Q: What is the target, and where is its site?

A: It is the biotin carboxyl carrier protein of acetyl-CoA carboxylase, possibly just one domain of it. The site spans strands and loops, including an acidic, proline-rich stretch.

Q: The target sequence is: MPRHEVVSPIPGVFYRRPDPDSPAFAEDGSTVTDDQTVGLVEVMKSFHQIQAGASGTLVEFLVGDEDEVDAGQPVAVVEIG

The starting antibody Fv is: VH: EVQLQESGPSLVKPSQTLSLTCSVTGDSITSGDWNWIRKFPGNKLEYMGYIHKSGNTLYNPSLESRISITRDTSKNQYYLQLNSVTTEDTATYFCARDEGRTGMGYWGQGTTLTVSS VL: QAVVTQESALTTSPGETVTLTCRSSTGASLAGVRLNWVQEKPDHLFTGLIGGIRYRIPGVPARFSGSLIGDKAALTITGAQTEDEAIYFCALWLDNHEVFGGGTKLTVL

Co-folded model of the target and the binder:
């Protein structure tokens, strides 16, 4: 089964949700579309939306809410189909 | 627990440089993001800029040619300088701590500055 | 460039529910925008209330809650009290700086 890695385009702090009391943008095991936001990365207060980049099943997140990430770092896996 | 206190002159003449200090207790300034905001007569708030925990700064574009924000980690203080002030810079100046993605939770009491001949 | 718009004034009574709103002049969705709510009480007493959409900052009374309604951020006070009389500012991070709304003066009578 083909898999797509969702990556952070920039270094920063990764968020699964817009704030600690809001629902996550997407849950593990959910169906996503390629343009769906699945997380944010923050640098110097600015949010950059991270889209799934492929349609399918979001199998898992590889990082947690508030984790630091590097540019190009995989943050989630989408199983295409 | 985090407390912020602004200090500096209450009166500055036009064309001079305004210099303000924010003294921080209850947290280290290297562990957070530290902002300056001002409130004009008539209740308008203007964000001025901040110093990131890394030491990098980001300023409101409208002030970028005149503003400097610095810190002294040994004193747990950060500072505002605003060059070439005019009467339009008369305001109450606040320092504030960022709560990560949740914004400025802790504010100082404010210090009022008048620019007048 | 972008403007943040709030009601200029609202009046409520003790025990009533009141909702304050906040939007960007562009009308764009706020779901991916850094935002927060702050309260100003007399003598320049500013405190944070809601961070992001829904996060109540520790120490803030439970009667304060946040939400999104369409293209607006909303601050709801459920069971308003006389000490809630204050000015409420919405702040959005737009174009690499914070942009404050004009503030909503809430009167509780």
């Amino acid at each position: 089964m083909p898999r797509h890695e969702v990556v952070s385009p920039i270094p920063g702090v990764f968020y699964r949700r817009p704030d600690p009391d809001s629902p996550a943008f997407a849950e593990d095991g959910s169906t996503v579309t390629d343009d769906q936001t699945v997380g944010l990365v923050e640098v110097m207060k600015s949010f950059h939306q991270i889209q799934a980049g492929a349609s399918g099943t979001l199998v898992e997140f590889l990082v947690g809410d508030e984790d630091e990430v590097d540019a190009g770092q995989p943050v989630a896996v989408v199983e295409i189909g | 627990e985090v407390q912020l206190q602004e200090s500096g002159p209450s009166l500055v003449k036009p064309s001079q440089t305004l210099s303000l200090t924010c003294s921080v207790t209850g947290d280290s300034i290297t562990s957070g993001d530290w902002n300056w905001i001002r409130k004009f007569p008539g209740n308008k708030l203007e964000y001025m800029g901040y110093i990131h925990k890394s030491g990098n700064t980001l300023y409101n574009p409208s002030l970028e040619s005149r503003i400097s924000i610095t810190r002294d980690t040994s004193k747990n203080q950060y500072y505002l300088q605003l060059n070439s002030v005019t009467t339009e810079d008369t305001a109450t100046y606040f320092c504030a701590r960022d709560e990560g993605r949740t914004g400025m939770g802790y504010w100082g009491q404010g210090t009022t500055l008048t620019v007048s001949s | 460039q972008a403007v943040v718009t709030q009601e200029s004034a609202l009046t409520t009574s003790p025990g009533e529910t009141v909702t304050l709103t906040c939007r960007s002049s562009t009308g764009a969705s706020l779901a991916g925008v850094r935002l927060n709510w702050v309260q100003e009480k007399p003598d320049h007493l500013f405190t944070g209330l809601i961070g992001g959409i829904r996060y109540r900052i520790p120490g803030v009374p439970a009667r304060f809650s946040g939400s999104l309604i369409g293209d607006k951020a909303a601050l709801t006070i459920t069971g308003a009290q006389t000490e809630d009389e204050a000015i409420y500012f919405c702040a959005l991070w737009l174009d690499n700086h914070e942009v404050f709304g004009g503030g909503t003066k809430l009167t509780v009578l």

How are changes to it judged?

A: All structures and binding effects here are computed, not measured. Each candidate is compared with the best design so far. HC and LC mark the antibody's heavy and light chains, each numbered sequentially, and unmarked residues are the target's.

Q: What does HC Asp98Glu + LC Ile53Asn do?

A: It is predicted to diminish binding sharply. HC Asp98, in CDR-H3, forms a salt bridge with Lys45, while LC Ile53, in CDR-L2, rests against Pro18 and hydrogen-bonds to Asp19 through its backbone. The candidate has no reliable pose, and either the longer acid or the polar amide could be responsible.

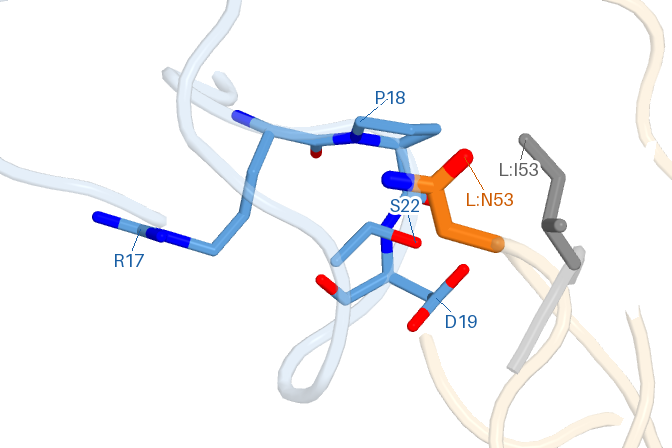
LC Ile53Asn is overlaid on the earlier pose near Pro18 and Asp19, with the old side chain gray, the new one orange and target residues blue. The close-ups each come from a single predicted structure, whose polar contacts are dashed; the text follows the consensus of the predictions, so the two can differ.

Q: And LC Ile53Ser alone?

A: The calculation strongly disfavors it and finds no dependable pose. Serine could still offer the backbone bond, so the loss probably reflects isoleucine's hydrophobic bulk against Pro18.

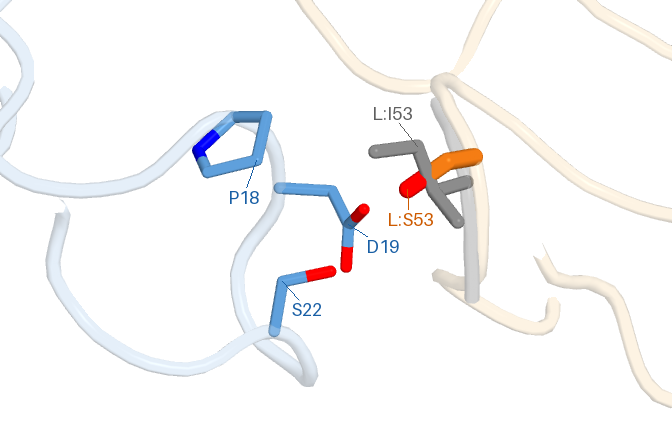
LC Ile53Ser is overlaid on the earlier pose beside Pro18, Asp19 and Ser22.

Q: How does HC His52Ala + LC Tyr55Lys fare?

A: It is predicted to be deleterious. In CDR-H2, alanine gives up the histidine's contact with Met44. In CDR-L2, lysine still lies along Asp19 and Pro20 and adds a salt bridge to Asp21, but the backbone bond to Asp19 goes, as does HC Arg101's bridge to Glu66. The new charge pair apparently cannot cover these losses.

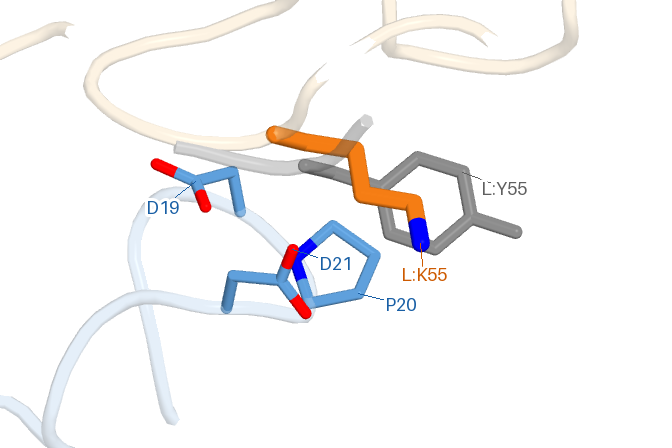
LC Tyr55Lys is shown with Asp19, Pro20 and Asp21.

Q: What about HC Arg101Ser?

A: Predicted binding falls steeply, leaving the pose uncertain. This CDR-H3 arginine touches Tyr15, Asp19, Pro20 and Phe47, hydrogen-bonds to the Arg17 backbone, and pairs with Asp65 and Glu66. Serine has neither the reach nor the charge for that work.

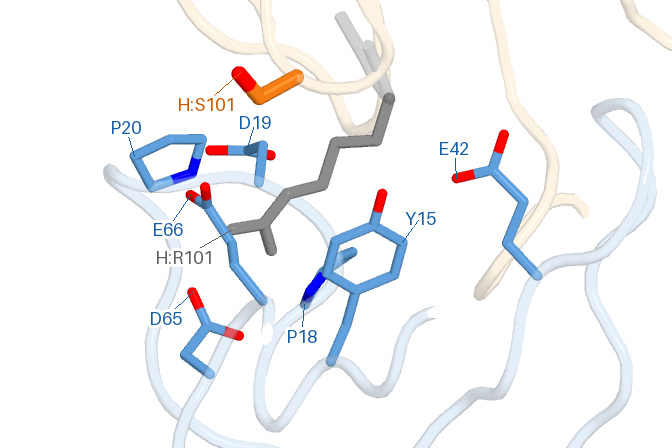
HC Arg101Ser is overlaid on the earlier pose among Tyr15, Pro20, Asp65 and Glu66.

Q: What happens with LC Arg54Lys + LC Asn96Leu?

A: The pair is strongly disfavored, with no trustworthy pose. LC Arg54, in CDR-L2, lies against Asp21 and hydrogen-bonds to Ser22 and, by its backbone, to Asp19. LC Asn96, in CDR-L3, hydrogen-bonds to Ser46. Lysine has fewer donors than arginine and leucine's side chain has none, but their effects cannot be separated.

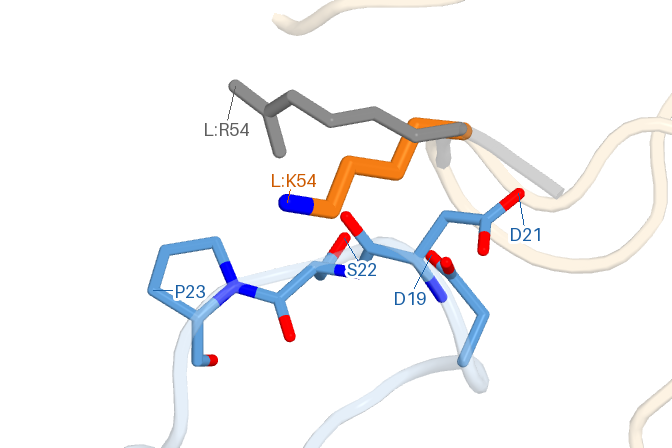
LC Arg54Lys is overlaid on the earlier pose near Asp19, Asp21 and Ser22.

Q: And LC Arg34His + LC Gly52Ser?

A: This is predicted to be highly deleterious, and the complex is poorly defined. LC Arg34, in CDR-L1, pairs with Glu42, bonds to the Lys45 backbone and leans on Phe47, which a shorter, mostly neutral histidine is unlikely to match. Serine may also crowd CDR-L2, where the glycine grazes Asp19.

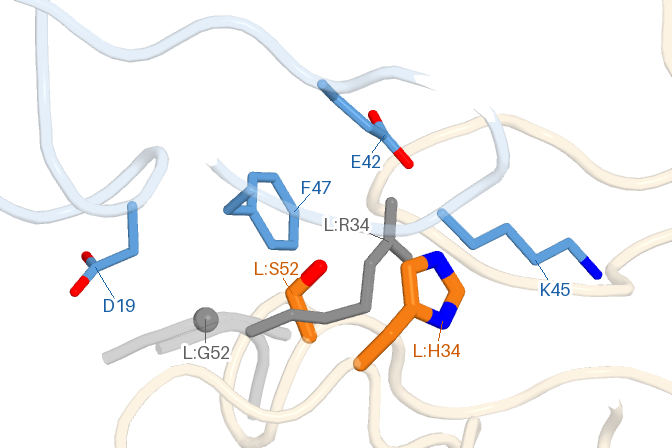
LC Arg34His + LC Gly52Ser is shown with Asp19, Glu42, Lys45 and Phe47.

Q: How about LC Gly32Asp + LC Tyr55Trp?

A: The calculation disfavors it heavily and cannot place the antibody with confidence. LC Gly32, in CDR-L1, only brushes Leu40, Phe47 and Gln49. Aspartate may sit poorly by those largely nonpolar neighbors, or tryptophan may be too large for the tyrosine's place along Asp19 and Pro20.

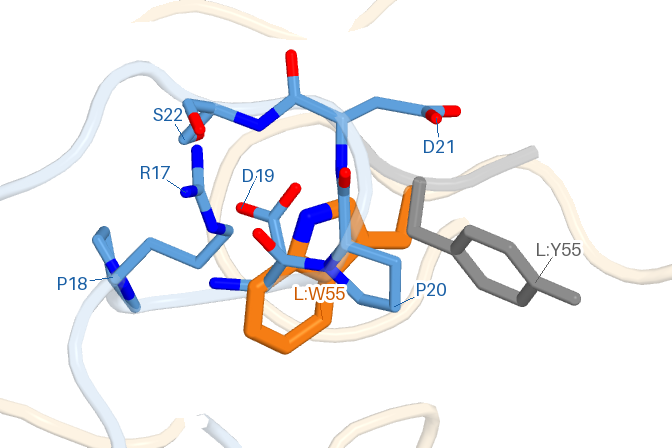
LC Tyr55Trp is overlaid on the earlier pose near Asp19, Pro20 and Asp21.

Q: What does HC Tyr50Asp + LC Gly51Ser do?

A: It is predicted to diminish binding greatly, with no settled pose. HC Tyr50, in CDR-H2, covers Met44 and Lys45 and bonds to the Met44 backbone, and aspartate lacks that broad ring. LC Gly51, a framework residue just in reach of Asp19, may contribute too.

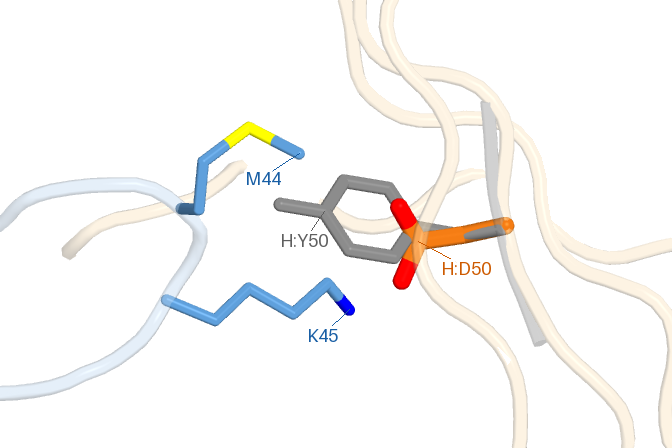
HC Tyr50Asp is overlaid on the earlier pose beside Met44 and Lys45.

Q: And HC Asp98His + LC Ile53Val?

A: It is strongly disfavored and yields no reliable pose. Histidine removes the negative charge facing Lys45, while valine offers Pro18 one carbon less. The charge seems the greater loss, though neither change is tested alone.

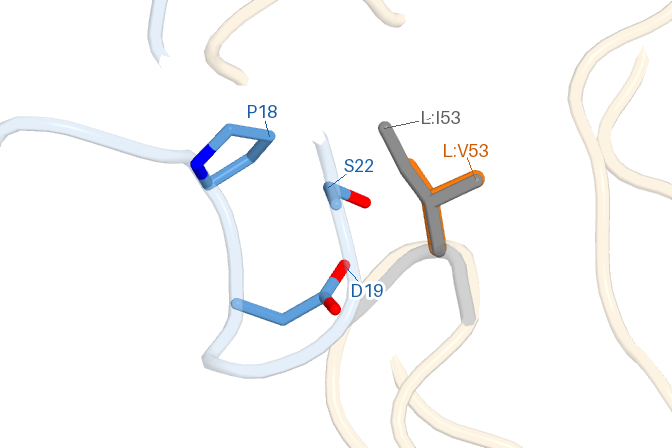
LC Ile53Val is overlaid on the earlier pose beside Pro18, Asp19 and Ser22.

Q: What comes of HC Arg101Phe + LC Trp93His?

A: The pair is predicted to be deleterious. Phenylalanine keeps the arginine's packing partners and adds Pro18, but cannot make its hydrogen bond or salt bridges. In CDR-L3, histidine still touches Ser46 but loses the tryptophan's bond to it and its contact with Lys45. HC Tyr47 gains a bond to Lys45, apparently too little to compensate.

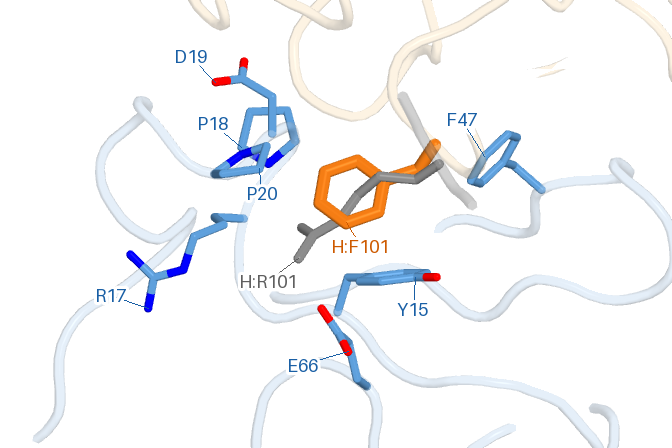
HC Arg101Phe is shown with Tyr15, Pro18, Pro20, Phe47 and Glu66.

Q: What about LC Tyr55Ala?

A: Predicted binding drops sharply, and the pose becomes doubtful. A methyl group cannot cover Asp19 and Pro20 as the ring does, suggesting that this position needs a substantial side chain.

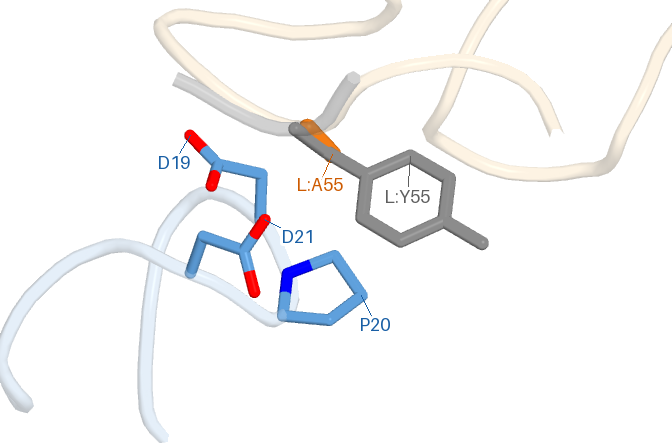
LC Tyr55Ala is overlaid on the earlier pose near Asp19, Pro20 and Asp21.

Q: And LC Gly51Leu?

A: It is predicted to be highly deleterious, with no convincing pose. The glycine's faint contact with Asp19 does not explain this. A side chain here may distort the neighboring CDR-L2.

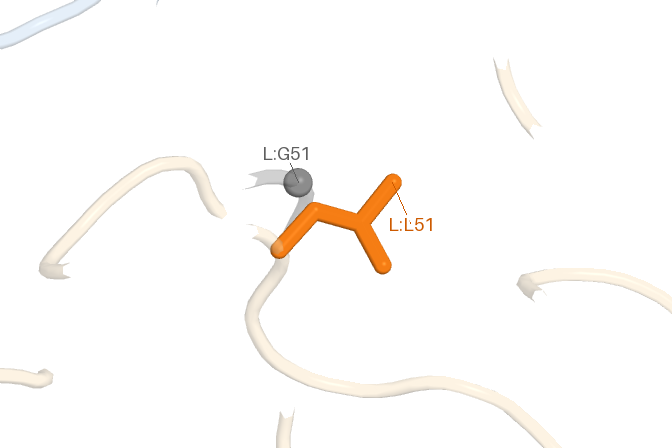
LC Gly51Leu is shown, with no target residue close enough to be drawn.

Q: How does LC Ala31Ile fare?

A: It is predicted to boost binding and becomes the best design so far. The CDR-L1 alanine has no lasting target contact, whereas isoleucine hydrogen-bonds to Gln49 through its backbone. HC Tyr47 gains a bond to Lys45, and HC Arg101 loses touch with Pro20. Since the new bond at LC 31 uses the main chain, the side chain may help by positioning the loop.

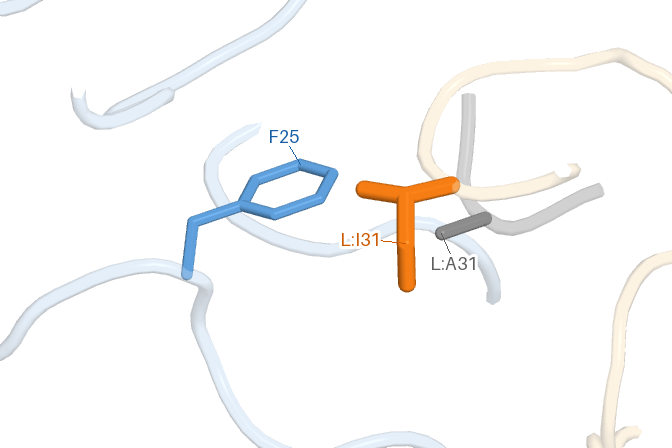
LC Ala31Ile is shown with Phe25.

Q: On that background, what does HC Tyr50Trp + LC Arg54Tyr do?

A: The calculation strongly disfavors it. Tryptophan still covers Met44 and Lys45 but loses the bond to the Met44 backbone. The new tyrosine keeps the backbone bond to Asp19 and touches Asp21 and Ser22, but no longer hydrogen-bonds to Ser22. Other packing shifts both ways, so the lost bonds and positive charge are plausible causes.

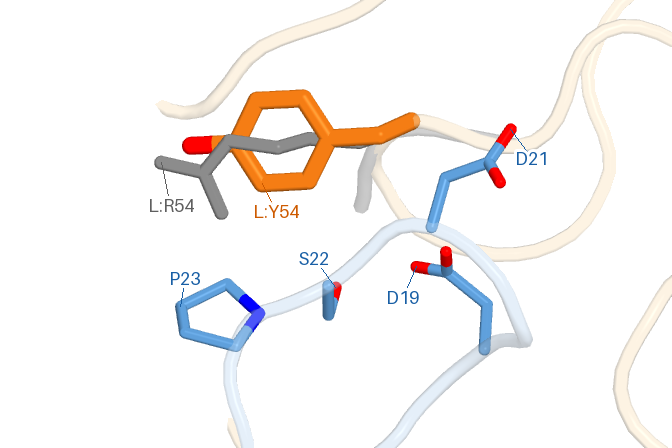
LC Arg54Tyr is shown with Asp19, Asp21 and Ser22.

Q: And LC Arg54Asp?

A: It is predicted to diminish binding severely, and no clear pose emerges. An acid replaces a positive charge beside Asp19 and Asp21, probably repelling them, and may be too short to reach Ser22.

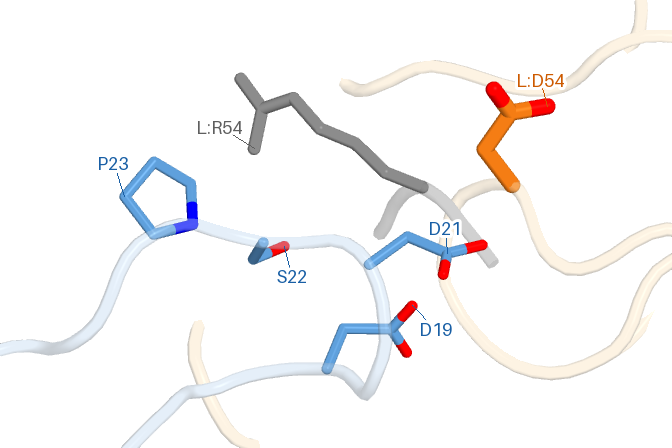
LC Arg54Asp is overlaid on the earlier pose near Asp19, Asp21 and Ser22.

Q: What about LC Tyr55Met?

A: It is disfavored. Methionine keeps the contacts the tyrosine now has with Asp19, Pro20 and Asp21, and LC Arg54 adds packing against Ser22, but this position's backbone bond to Asp19 disappears. The rigid ring may hold the loop better than a flexible chain does.

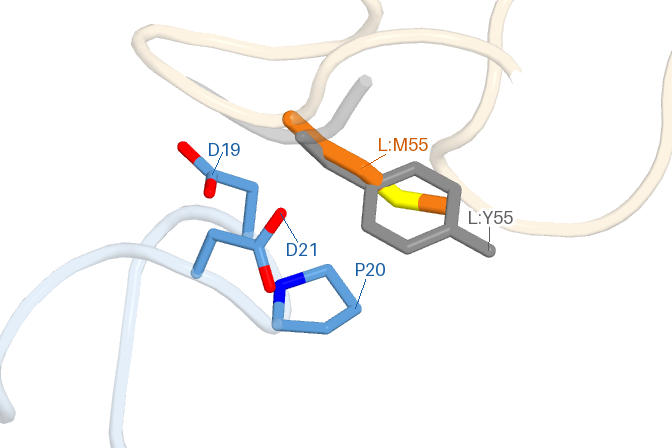
LC Tyr55Met is shown with Asp19, Pro20 and Asp21.

Q: And LC Tyr55Glu?

A: It is predicted to be strongly deleterious, leaving the pose unresolved. Glutamate resembles methionine in length yet fares worse, which points to repulsion from Asp19 and Asp21.

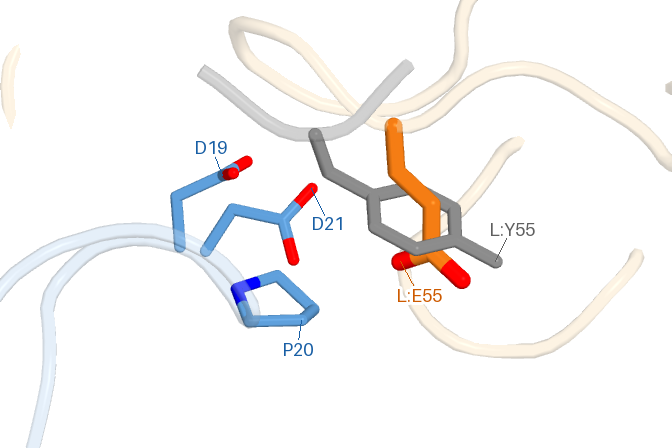
LC Tyr55Glu is overlaid on the earlier pose near Asp19, Pro20 and Asp21.

Q: What does HC Gly100Lys + LC Gly32Phe do?

A: It is predicted to be beneficial, and both changes are kept. Where LC Gly32 only skims the target, phenylalanine settles against Phe25, Thr37 and Gln49, and LC Ile31 now reaches Pro18. HC Arg101 regains Pro20 and bonds to the Pro18 backbone but gives up Phe47 and Asp65, and HC Tyr47 loses its bond to Lys45. HC 100, in CDR-H3, makes no steady contact before or after. The ring is the more visible explanation, but an indirect effect of the lysine remains possible.

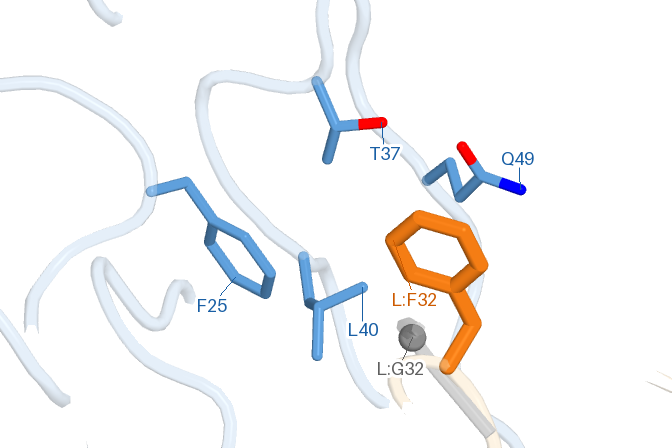
LC Gly32Phe is shown with Phe25, Thr37, Leu40 and Gln49.

Q: Which design is best overall?

A: The one carrying LC Ala31Ile + HC Gly100Lys + LC Gly32Phe, which has a confidently modelled interface and is predicted to bind far better than the start.

Its sequence is: VH: EVQLQESGPSLVKPSQTLSLTCSVTGDSITSGDWNWIRKFPGNKLEYMGYIHKSGNTLYNPSLESRISITRDTSKNQYYLQLNSVTTEDTATYFCARDEKRTGMGYWGQGTTLTVSS VL: QAVVTQESALTTSPGETVTLTCRSSTGASLIFVRLNWVQEKPDHLFTGLIGGIRYRIPGVPARFSGSLIGDKAALTITGAQTEDEAIYFCALWLDNHEVFGGGTKLTVL

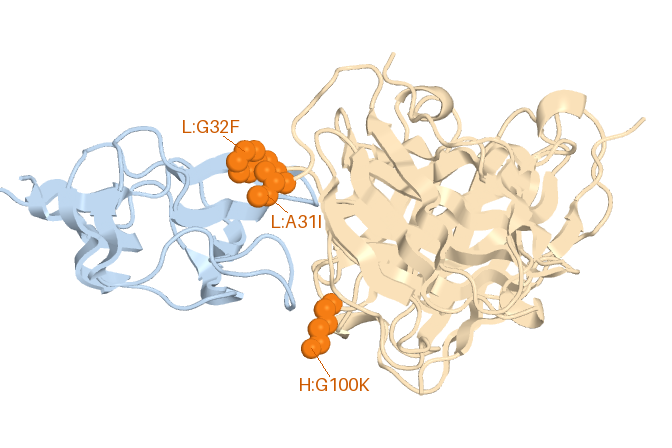
The final complex is shown with the target pale blue, the binder pale orange and the side chains that differ from the start as orange spheres.

Q: What does this target want from a binder?

A: Along the acidic loop from Pro18 to Ser22, the predictions favor hydrophobic isoleucine at LC 53, arginine at LC 54 and tyrosine at LC 55, with arginine at HC 101 reaching the loop's backbone and Tyr15.

Around Met44, Lys45 and Ser46, they favor keeping HC Tyr50 and HC His52 against the methionine, HC Asp98 paired with the lysine, LC Trp93 and LC Asn96 bonded to the serine, and LC Arg34 paired with nearby Glu42. Those preferences are less certain because they come from paired changes.

The predicted gains come with large hydrophobic side chains at LC 31 and LC 32, beside Phe25, the latter accompanied by lysine at HC 100. The calculation disfavors acids at LC 54 or LC 55, small replacements at LC 53, LC 55 or HC 101, and bulk in place of LC Gly51.